# Changing a minibinder against a YqaJ domain protein

The target is a YqaJ viral recombinase domain-containing protein from Polyphaga, and the sequence used here may be just one domain of it.

Its binding site is largely helical, with an aromatic patch, a more polar stretch, and an edge formed by a strand and loops. The binder is a helical miniprotein of 93 residues.

Target sequence: MEVYSTGLWLEECGYIGASPDGFVAEDALIEVKCPYKYKSVSLEDALRNDKTYIIYKNEEGDTTVNTKHVYWDQIQGQLHITNKEKCFLVVWTPAECEIVEIPKYEEWEENMDLLKTFYLEKFIPYITNMKA

Starting binder: SEELAGKTYTKDELVELIFELTEALAERHPEKAAEIRGKGVFYGALLYFREQYSPRMVFEILFDDLAQIVDLEPVLERNPRLAAIYRDVFGIN

Predicted structure:
Amino acid sequence: MEVYSTGLWLEECGYIGASPDGFVAEDALIEVKCPYKYKSVSLEDALRNDKTYIIYKNEEGDTTVNTKHVYWDQIQGQLHITNKEKCFLVVWTPAECEIVEIPKYEEWEENMDLLKTFYLEKFIPYITNMKA
Amino acid sequence: SEELAGKTYTKDELVELIFELTEALAERHPEKAAEIRGKGVFYGALLYFREQYSPRMVFEILFDDLAQIVDLEPVLERNPRLAAIYRDVFGIN
């Protein structure tokens, strides 16, 4: 599996960009997350004791993706902006790492209009008022 | 309105705090400015439009994501509201 740097990607209209940590093959992204709250503990224990993160260990000890976490939306946004099919999420601590695959959710595309609206109606006015 | 670090904020105020953070960081790191701003816009939009995310969750993740690419301390030292939110979110007393 080959990984390489991607740089900045722009959504077709030029308003929304993505900056994934890497591409893998033709159809995948890689994203690396280093959560502050797990920096000093065993990652396996943290994921078993905290079911609210992007990944967690279920009762059977299997690594499960939490689609209610903010990172799930962030990863879906990256996938739709770059037009990739899946993301390999790497959760990293100094002692351990966990890797999971998160496939693109096609219906997430409907959120692209929300991002464009927010950029134009909140971010641009904020920046413009700062430069006054 | 949402409570964070002992204060109540509107969604618009929370979004402005996100932009204060990302613009201060972008000013210090011009070569990463587009990436930093992109994170602010993305997480700001999720906070503003998605009812399922608490402000605490959004700020925790935003701080973690930004800290992977830049040092937050210089901006936090100069912004007491952001510093208080950081300490509240990560349970630092």

Structures and outcomes are computed, not measured: each comparison reflects how a structure prediction model rates the interface. Every design is made from the baseline, the best design so far. All changes are in the binder, and target residues are always marked as such.

## Design 1: F19M and Y53F

Problem: What happens when Phe19 in helix 1 loses its ring and the loop residue Tyr53 its hydroxyl?

Solution: The design scores level with the baseline, which stays. Met19 covers the same target residues as Phe19: Phe118, Lys122, Phe123 and Tyr126. Phe53 gives up hydrogen bonds to target His69 and Asp73 but still rests against both and against target Val70. Preserved packing may explain the tolerance.

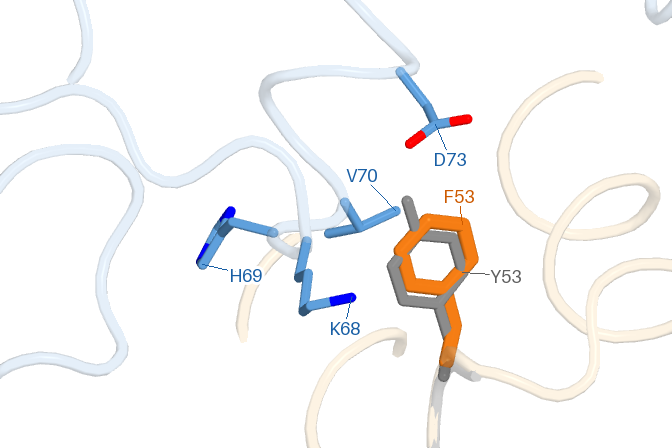
Y53F beside target Lys68, His69, Val70 and Asp73, with the old side chain gray, the new one orange and target residues blue. Throughout, dashed lines are the polar contacts of just the one model drawn; only those that persist from model to model count as bonds in the text.

## Design 2: V41I and F90Y

Problem: How do slightly larger side chains fare in helices 2 and 5?

Solution: Predicted affinity rises, and both changes enter the baseline. Ile41 keeps valine's contacts with target Phe118 and Phe123 and also reaches target Tyr119. Tyr90 lies against target Tyr36, as Phe90 does. Fuller hydrophobic packing at position 41 is a plausible cause, though neither change is tested alone.

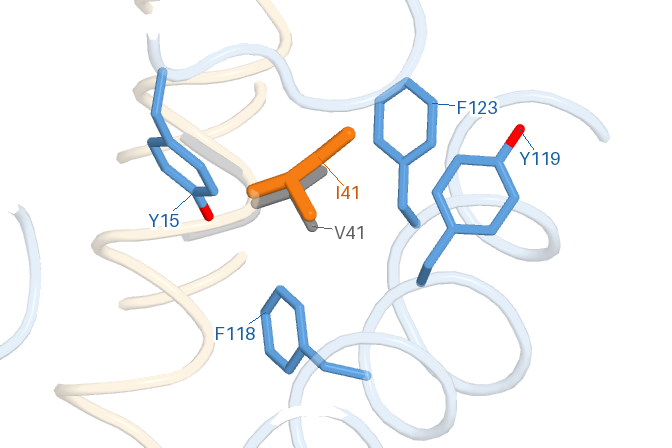
V41I among target Tyr15, Phe118, Tyr119 and Phe123.

## Design 3: A34S and E35T

Problem: What do small hydroxyl side chains do at these neighboring helix 2 positions?

Solution: The pair is predicted to be tolerated, but is not kept. Ala34 only grazes target Glu11, and Ser34 has no lasting partner. Position 35 brushes target Ile16 before and after. Both positions seem too peripheral for these changes to matter.

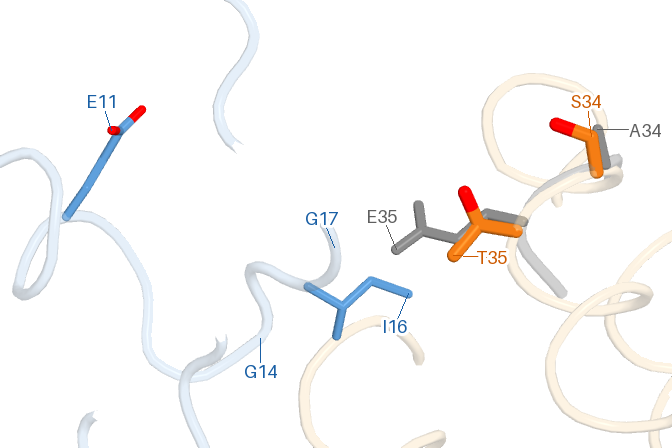
E35T and A34S near target Glu11, Gly14, Ile16 and Gly17.

## Design 4: L46I and Q68R

Problem: What follows from isoleucine in helix 2 and a new positive charge in helix 3?

Solution: Computed binding holds steady, and the baseline stays. Ile46 meets target Asp73 more loosely than Leu46. Gln68 hydrogen bonds to the backbone of target Val32 and Cys34, whereas Arg68 keeps only the former bond but lies along both residues. Enough contact apparently survives.

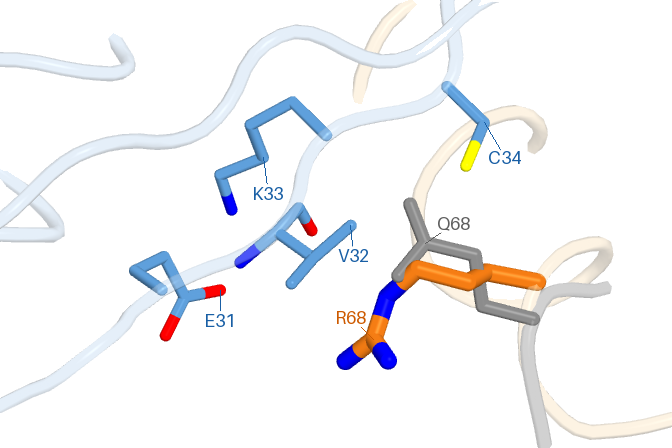
Q68R beside target Glu31, Val32, Lys33 and Cys34.

## Design 5: F19Q and E35M

Problem: What if position 19 becomes polar and position 35 nonpolar?

Solution: The design is predicted to bind worse and is dropped. Gln19 retains target Tyr126 but loses target Phe118, Lys122 and Phe123. Met35 merely trades a faint contact with target Ile16 for one with target Pro20. A polar amide probably suits the aromatic patch less well than phenylalanine or methionine.

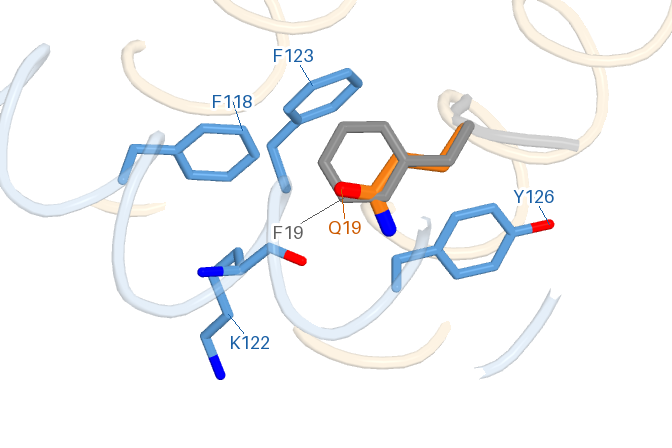
F19Q facing target Phe118, Lys122, Phe123 and Tyr126.

## Design 6: A34Y and D65W

Problem: How does the interface respond to large aromatics in helices 2 and 3?

Solution: Predicted affinity falls, so neither is kept. Asp65 forms a salt bridge with target Lys33 and a hydrogen bond with target Tyr71. Trp65 makes neither and sits against target Ser19, while binder Tyr43 and Asp64 also lose contacts. These losses likely outweigh Tyr34's new packing against target Glu12.

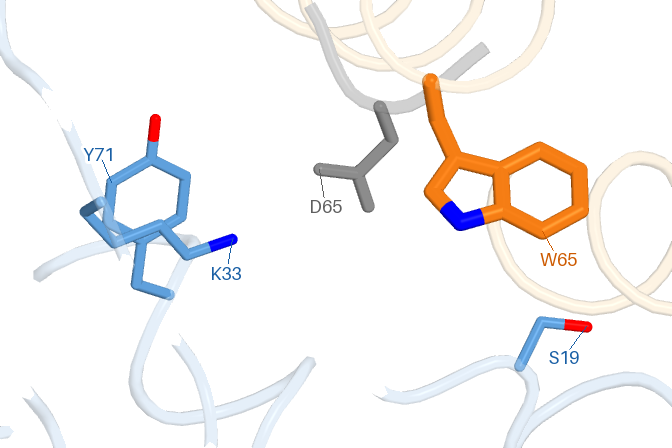
D65W with target Ser19, Lys33 and Tyr71.

## Design 7: R50M and Y90S

Problem: What comes of removing a loop charge and shrinking a helix 5 side chain?

Solution: The design scores below the baseline and is set aside. Met50 touches target Asn111 but lacks arginine's hydrogen bond to it and salt bridge to target Asp73. Ser90 loses the ring's contact with target Tyr36, and binder Asp64 and Gln68 lose bonds to the nearby target backbone. This pair alone cannot show which change is responsible.

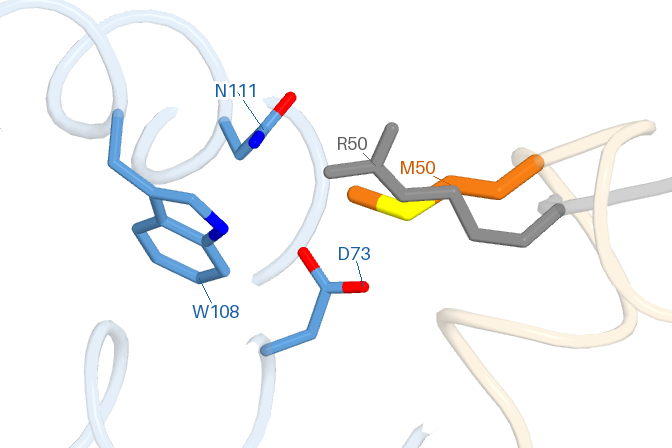
R50M near target Asp73, Trp108 and Asn111.

## Design 8: E16T and D64G

Problem: What if acidic residues in helices 1 and 3 become smaller and neutral?

Solution: Computed binding goes down, and the baseline stands. Thr16 has less contact with target Tyr126 than Glu16. Gly64 loses aspartate's packing against target Pro35 and its hydrogen bond to the backbone of target Tyr36. Binder Asp65 also loses its salt bridge, suggesting that flexible glycine may loosen this part of helix 3.

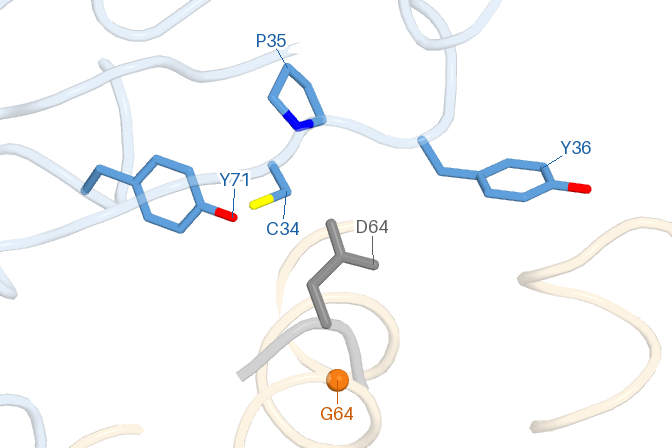
D64G beside target Cys34, Pro35, Tyr36 and Tyr71.

## Design 9: F42Y and I61A

Problem: How does an added hydroxyl in helix 2 combine with a shorter side chain in helix 3?

Solution: Predicted affinity is about the same, and neither change is adopted. Tyr42 exchanges packing against target Asp73 and Trp108 for hydrogen bonds to the backbone of target Asp73, Gln74, Gly77 and Gln78. Ala61 loses target His69 and Val70 but stays on target Tyr71, adding a bond from its own backbone. Gains and losses may cancel.

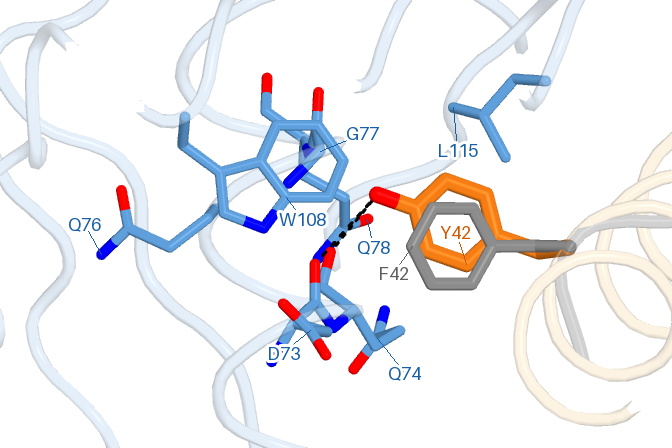
F42Y among target Asp73, Gln74, Gln76, Gly77, Gln78, Trp108 and Leu115.

## Design 10: K39L and F49Y

Problem: What happens when helix 2 loses a charge and gains a hydroxyl?

Solution: The design scores on a par with the baseline, which remains. Lys39 has no consistent partner, and Leu39 only skims target Ile16. Tyr49 covers target Leu114 and Phe118 just as Phe49 does, so the shared ring presumably does the work.

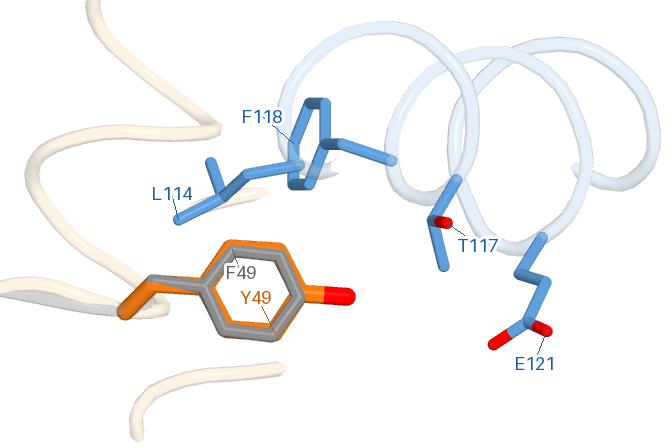
F49Y against target Leu114, Thr117, Phe118 and Glu121.

## Design 11: G44W and Q68V

Problem: What do tryptophan in helix 2 and valine in helix 3 do together?

Solution: Predicted affinity falls sharply, and both are discarded. The binder cannot be placed reliably, so contacts cannot explain the result. In the baseline, Gly44 sits just within reach of target Phe118, where tryptophan might crowd the interface. Valine's side chain also cannot reproduce Gln68's hydrogen bonds to the target backbone.

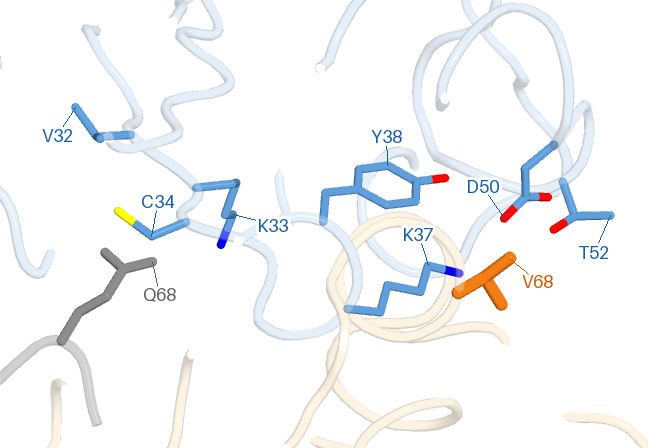
Q68V, with the variant laid onto the baseline's pose, near target Val32, Lys33, Cys34, Lys37, Tyr38, Asp50 and Thr52.

## Design 12: F42Y and E60K

Problem: How does Tyr42 fare alongside a charge reversal in helix 3?

Solution: The design is predicted to bind far worse and is dropped. Tyr42 keeps phenylalanine's packing and adds bonds to the target backbone. Glu60 lightly touches target Lys37, while Lys60 finds no stable partner. Binder Asp64 loses its hydrogen bond and Asp65 its salt bridge. Since design 9 tolerates F42Y, suspicion falls on E60K, perhaps through repulsion from target Lys33 and Lys37.

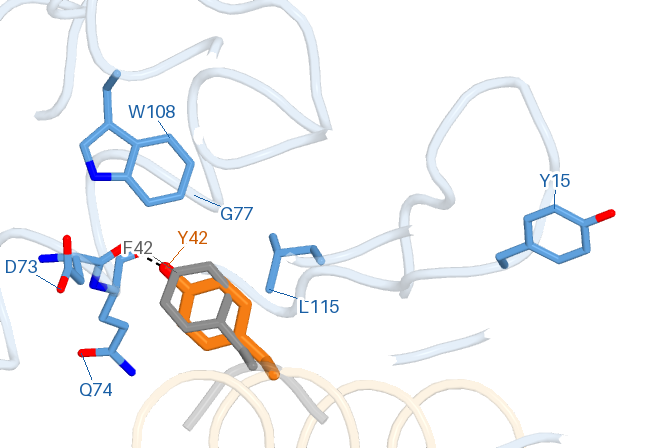
F42Y with target Tyr15, Asp73, Gln74, Gly77, Trp108 and Leu115.

## Design 13: Y48F and E60F

Problem: What if phenylalanine replaces both Tyr48 in helix 2 and Glu60?

Solution: The pair is predicted to be damaging and is not kept. Phe48 still meets target Phe118 and Lys122 but cannot hydrogen bond to the lysine. Phe60 grazes target Tyr71 in place of target Lys37. The binder shifts, and its Ile41, Tyr43 and Asp64 lose contacts. Either missing polar group could contribute.

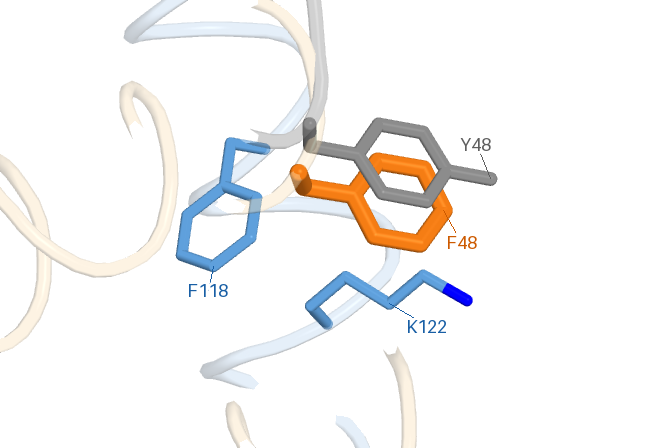
Y48F beside target Phe118 and Lys122.

## Design 14: F19H and D64S

Problem: What is the effect of a polar ring at position 19 and serine at 64?

Solution: Computed binding goes down, leaving the baseline in place. His19 keeps the aromatic contacts but loses target Lys122. Ser64 no longer holds target Pro35 or Tyr36, and the binder shifts. As in design 8, removing Asp64 may be costly, although histidine's polarity could also matter.

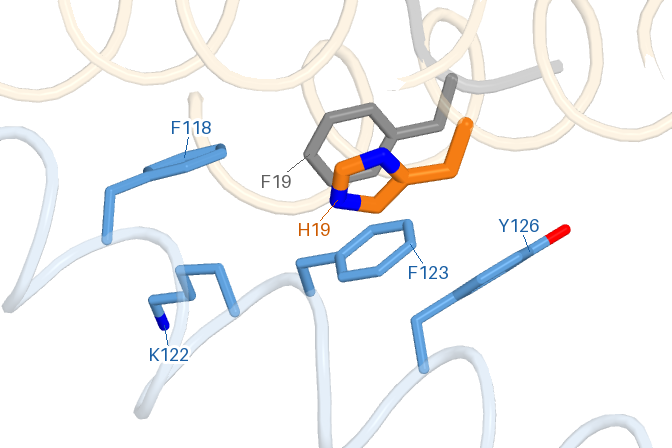
F19H facing target Phe118, Lys122, Phe123 and Tyr126.

## Design 15: E23Q and Y53S

Problem: What happens when helix 1 loses a charge and loop position 53 its ring?

Solution: The design scores much like the baseline, which stays. Gln23 keeps target Met130 but loses target Ile127. Ser53 gives up tyrosine's contacts with target His69 and Asp73 and scarcely reaches target Val70. The contacts do not explain why this costs so little; Tyr53 seems less important than it looks.

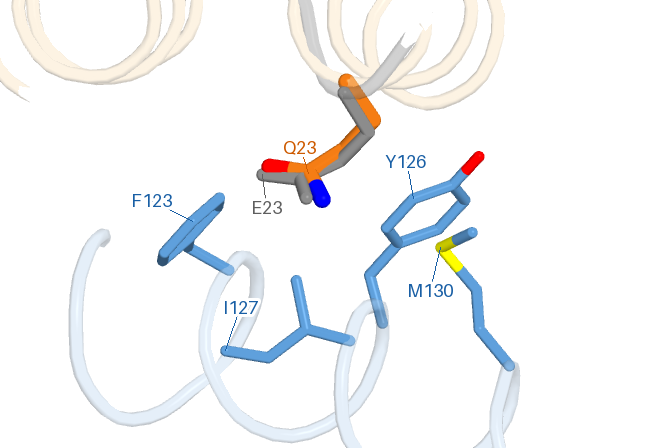
E23Q near target Phe123, Tyr126, Ile127 and Met130.

## Design 16: G44F and A45M

Problem: How does added hydrophobic bulk in helix 2 affect the design?

Solution: It scores below the baseline and is set aside. Met45 adds target Leu115 to alanine's contact with target Phe118. Unlike glycine, Phe44 covers target Phe118, Lys122, Phe123 and Tyr126, but these are already the partners of binder Phe19. Binder Val15 and Phe19 both lose contacts, so the new ring appears to compete with existing packing.

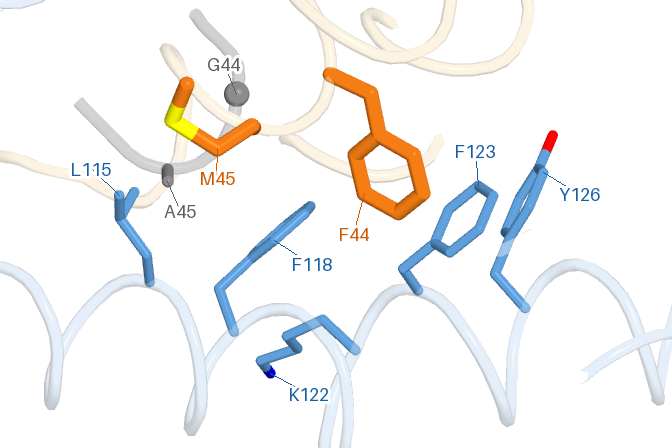
A45M and G44F against target Leu115, Phe118, Lys122, Phe123 and Tyr126.

## Design 17: R37K and F42L

Problem: What follows from lysine at 37 and an aliphatic residue at 42 in helix 2?

Solution: The changes are predicted to be tolerated but are not carried forward. Position 37 moves from target Phe123 to target Tyr15. Leu42 keeps target Gln74 and Leu115 while losing target Asp73, Gly77 and Trp108, which suggests a ring is optional here.

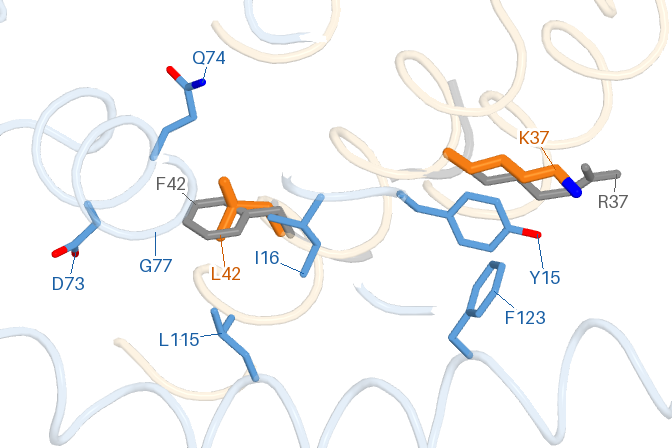
F42L and R37K with target Tyr15, Ile16, Asp73, Gln74, Gly77, Leu115 and Phe123.

## Design 18: F42M and R50M

Problem: What if methionine replaces both Phe42 and Arg50?

Solution: Computed binding goes up, and both changes join the baseline. Met42 fits against target Gln74, Gly77 and Leu115, giving up target Asp73 and Trp108. Met50 replaces arginine's polar bonds to target Asp73 and Asn111 with packing. Binder Ala34 gains target Tyr15, and binder Leu46 gains target Gln74.

Flexible methionines may let helix 2 settle more closely, but neither earns the credit alone. Because R50M appears here too, Y90S becomes the likelier cause of the fall in design 7.

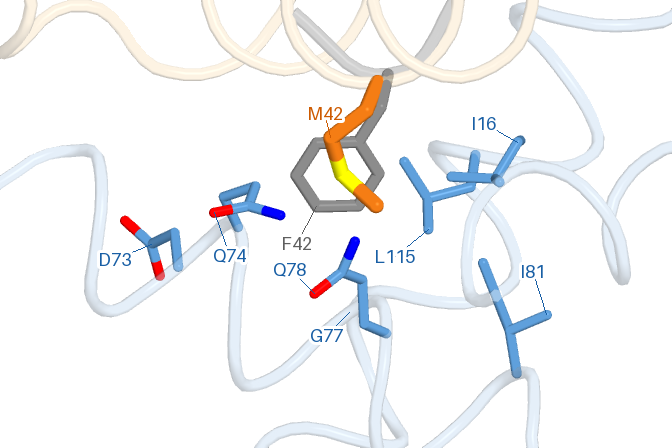
F42M among target Ile16, Asp73, Gln74, Gly77, Gln78, Ile81 and Leu115.

## Design 19: Y43F and D65M

Problem: What comes of making these helix 2 and helix 3 residues nonpolar?

Solution: The design is predicted to bind worse and is dropped. The binder sits differently: Phe43 leaves target Val70 and Gln74 for target Phe118 and Phe123. Met65 meets target Tyr126, abandoning aspartate's bonds to target Lys33 and Tyr71. The original polar groups may help set the binder's orientation.

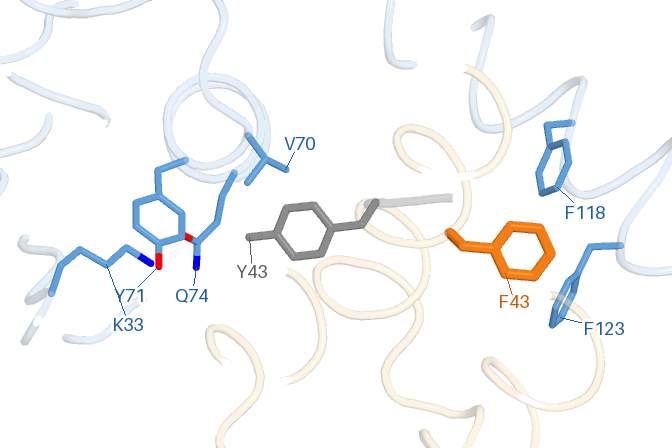
Y43F with target Lys33, Val70, Tyr71, Gln74, Phe118 and Phe123.

## What this target wants from a binder

Design 18 is the best overall, carrying V41I, F42M, R50M and F90Y. It scores far above the starting binder, and its interface is predicted with confidence.

Final binder: SEELAGKTYTKDELVELIFELTEALAERHPEKAAEIRGKGIMYGALLYFMEQYSPRMVFEILFDDLAQIVDLEPVLERNPRLAAIYRDVYGIN

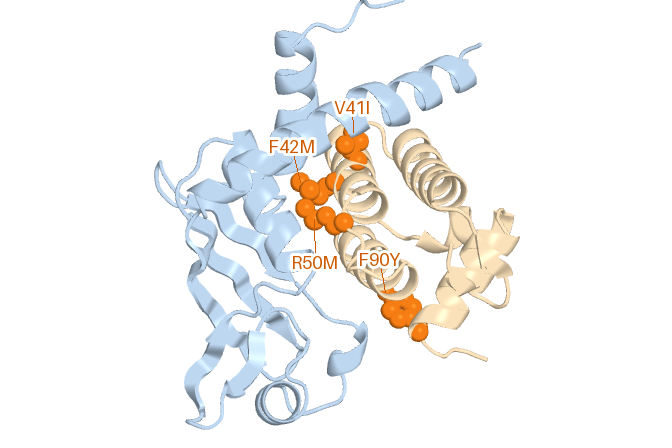
The final complex, with the target pale blue, the binder pale orange and side chains that differ from the start as orange spheres.

Because the changes come in pairs, preferences at single positions are inferences. Over target Phe118, Tyr119, Phe123 and Tyr126, the predictions favor a hydrophobic binder face: phenylalanine or methionine at 19, isoleucine at 41 and an aromatic at 49, with Tyr48 bonding to target Lys122.

Around target Gln74, Asn111 and Leu115, they favor methionines at binder positions 42 and 50 together. Position 42 also accepts phenylalanine, tyrosine or leucine, and positions 53 and 61 tolerate smaller residues.

Along target Lys33 to Lys37, they favor an acidic helix 3 with Glu60, Asp64 and Asp65, a hydrogen bond donor at 68, and a ring at 90 against target Tyr36.

The predictions argue against polar residues at 19, bulk at 44, lysine or phenylalanine at 60, and replacing either Asp64 or Asp65.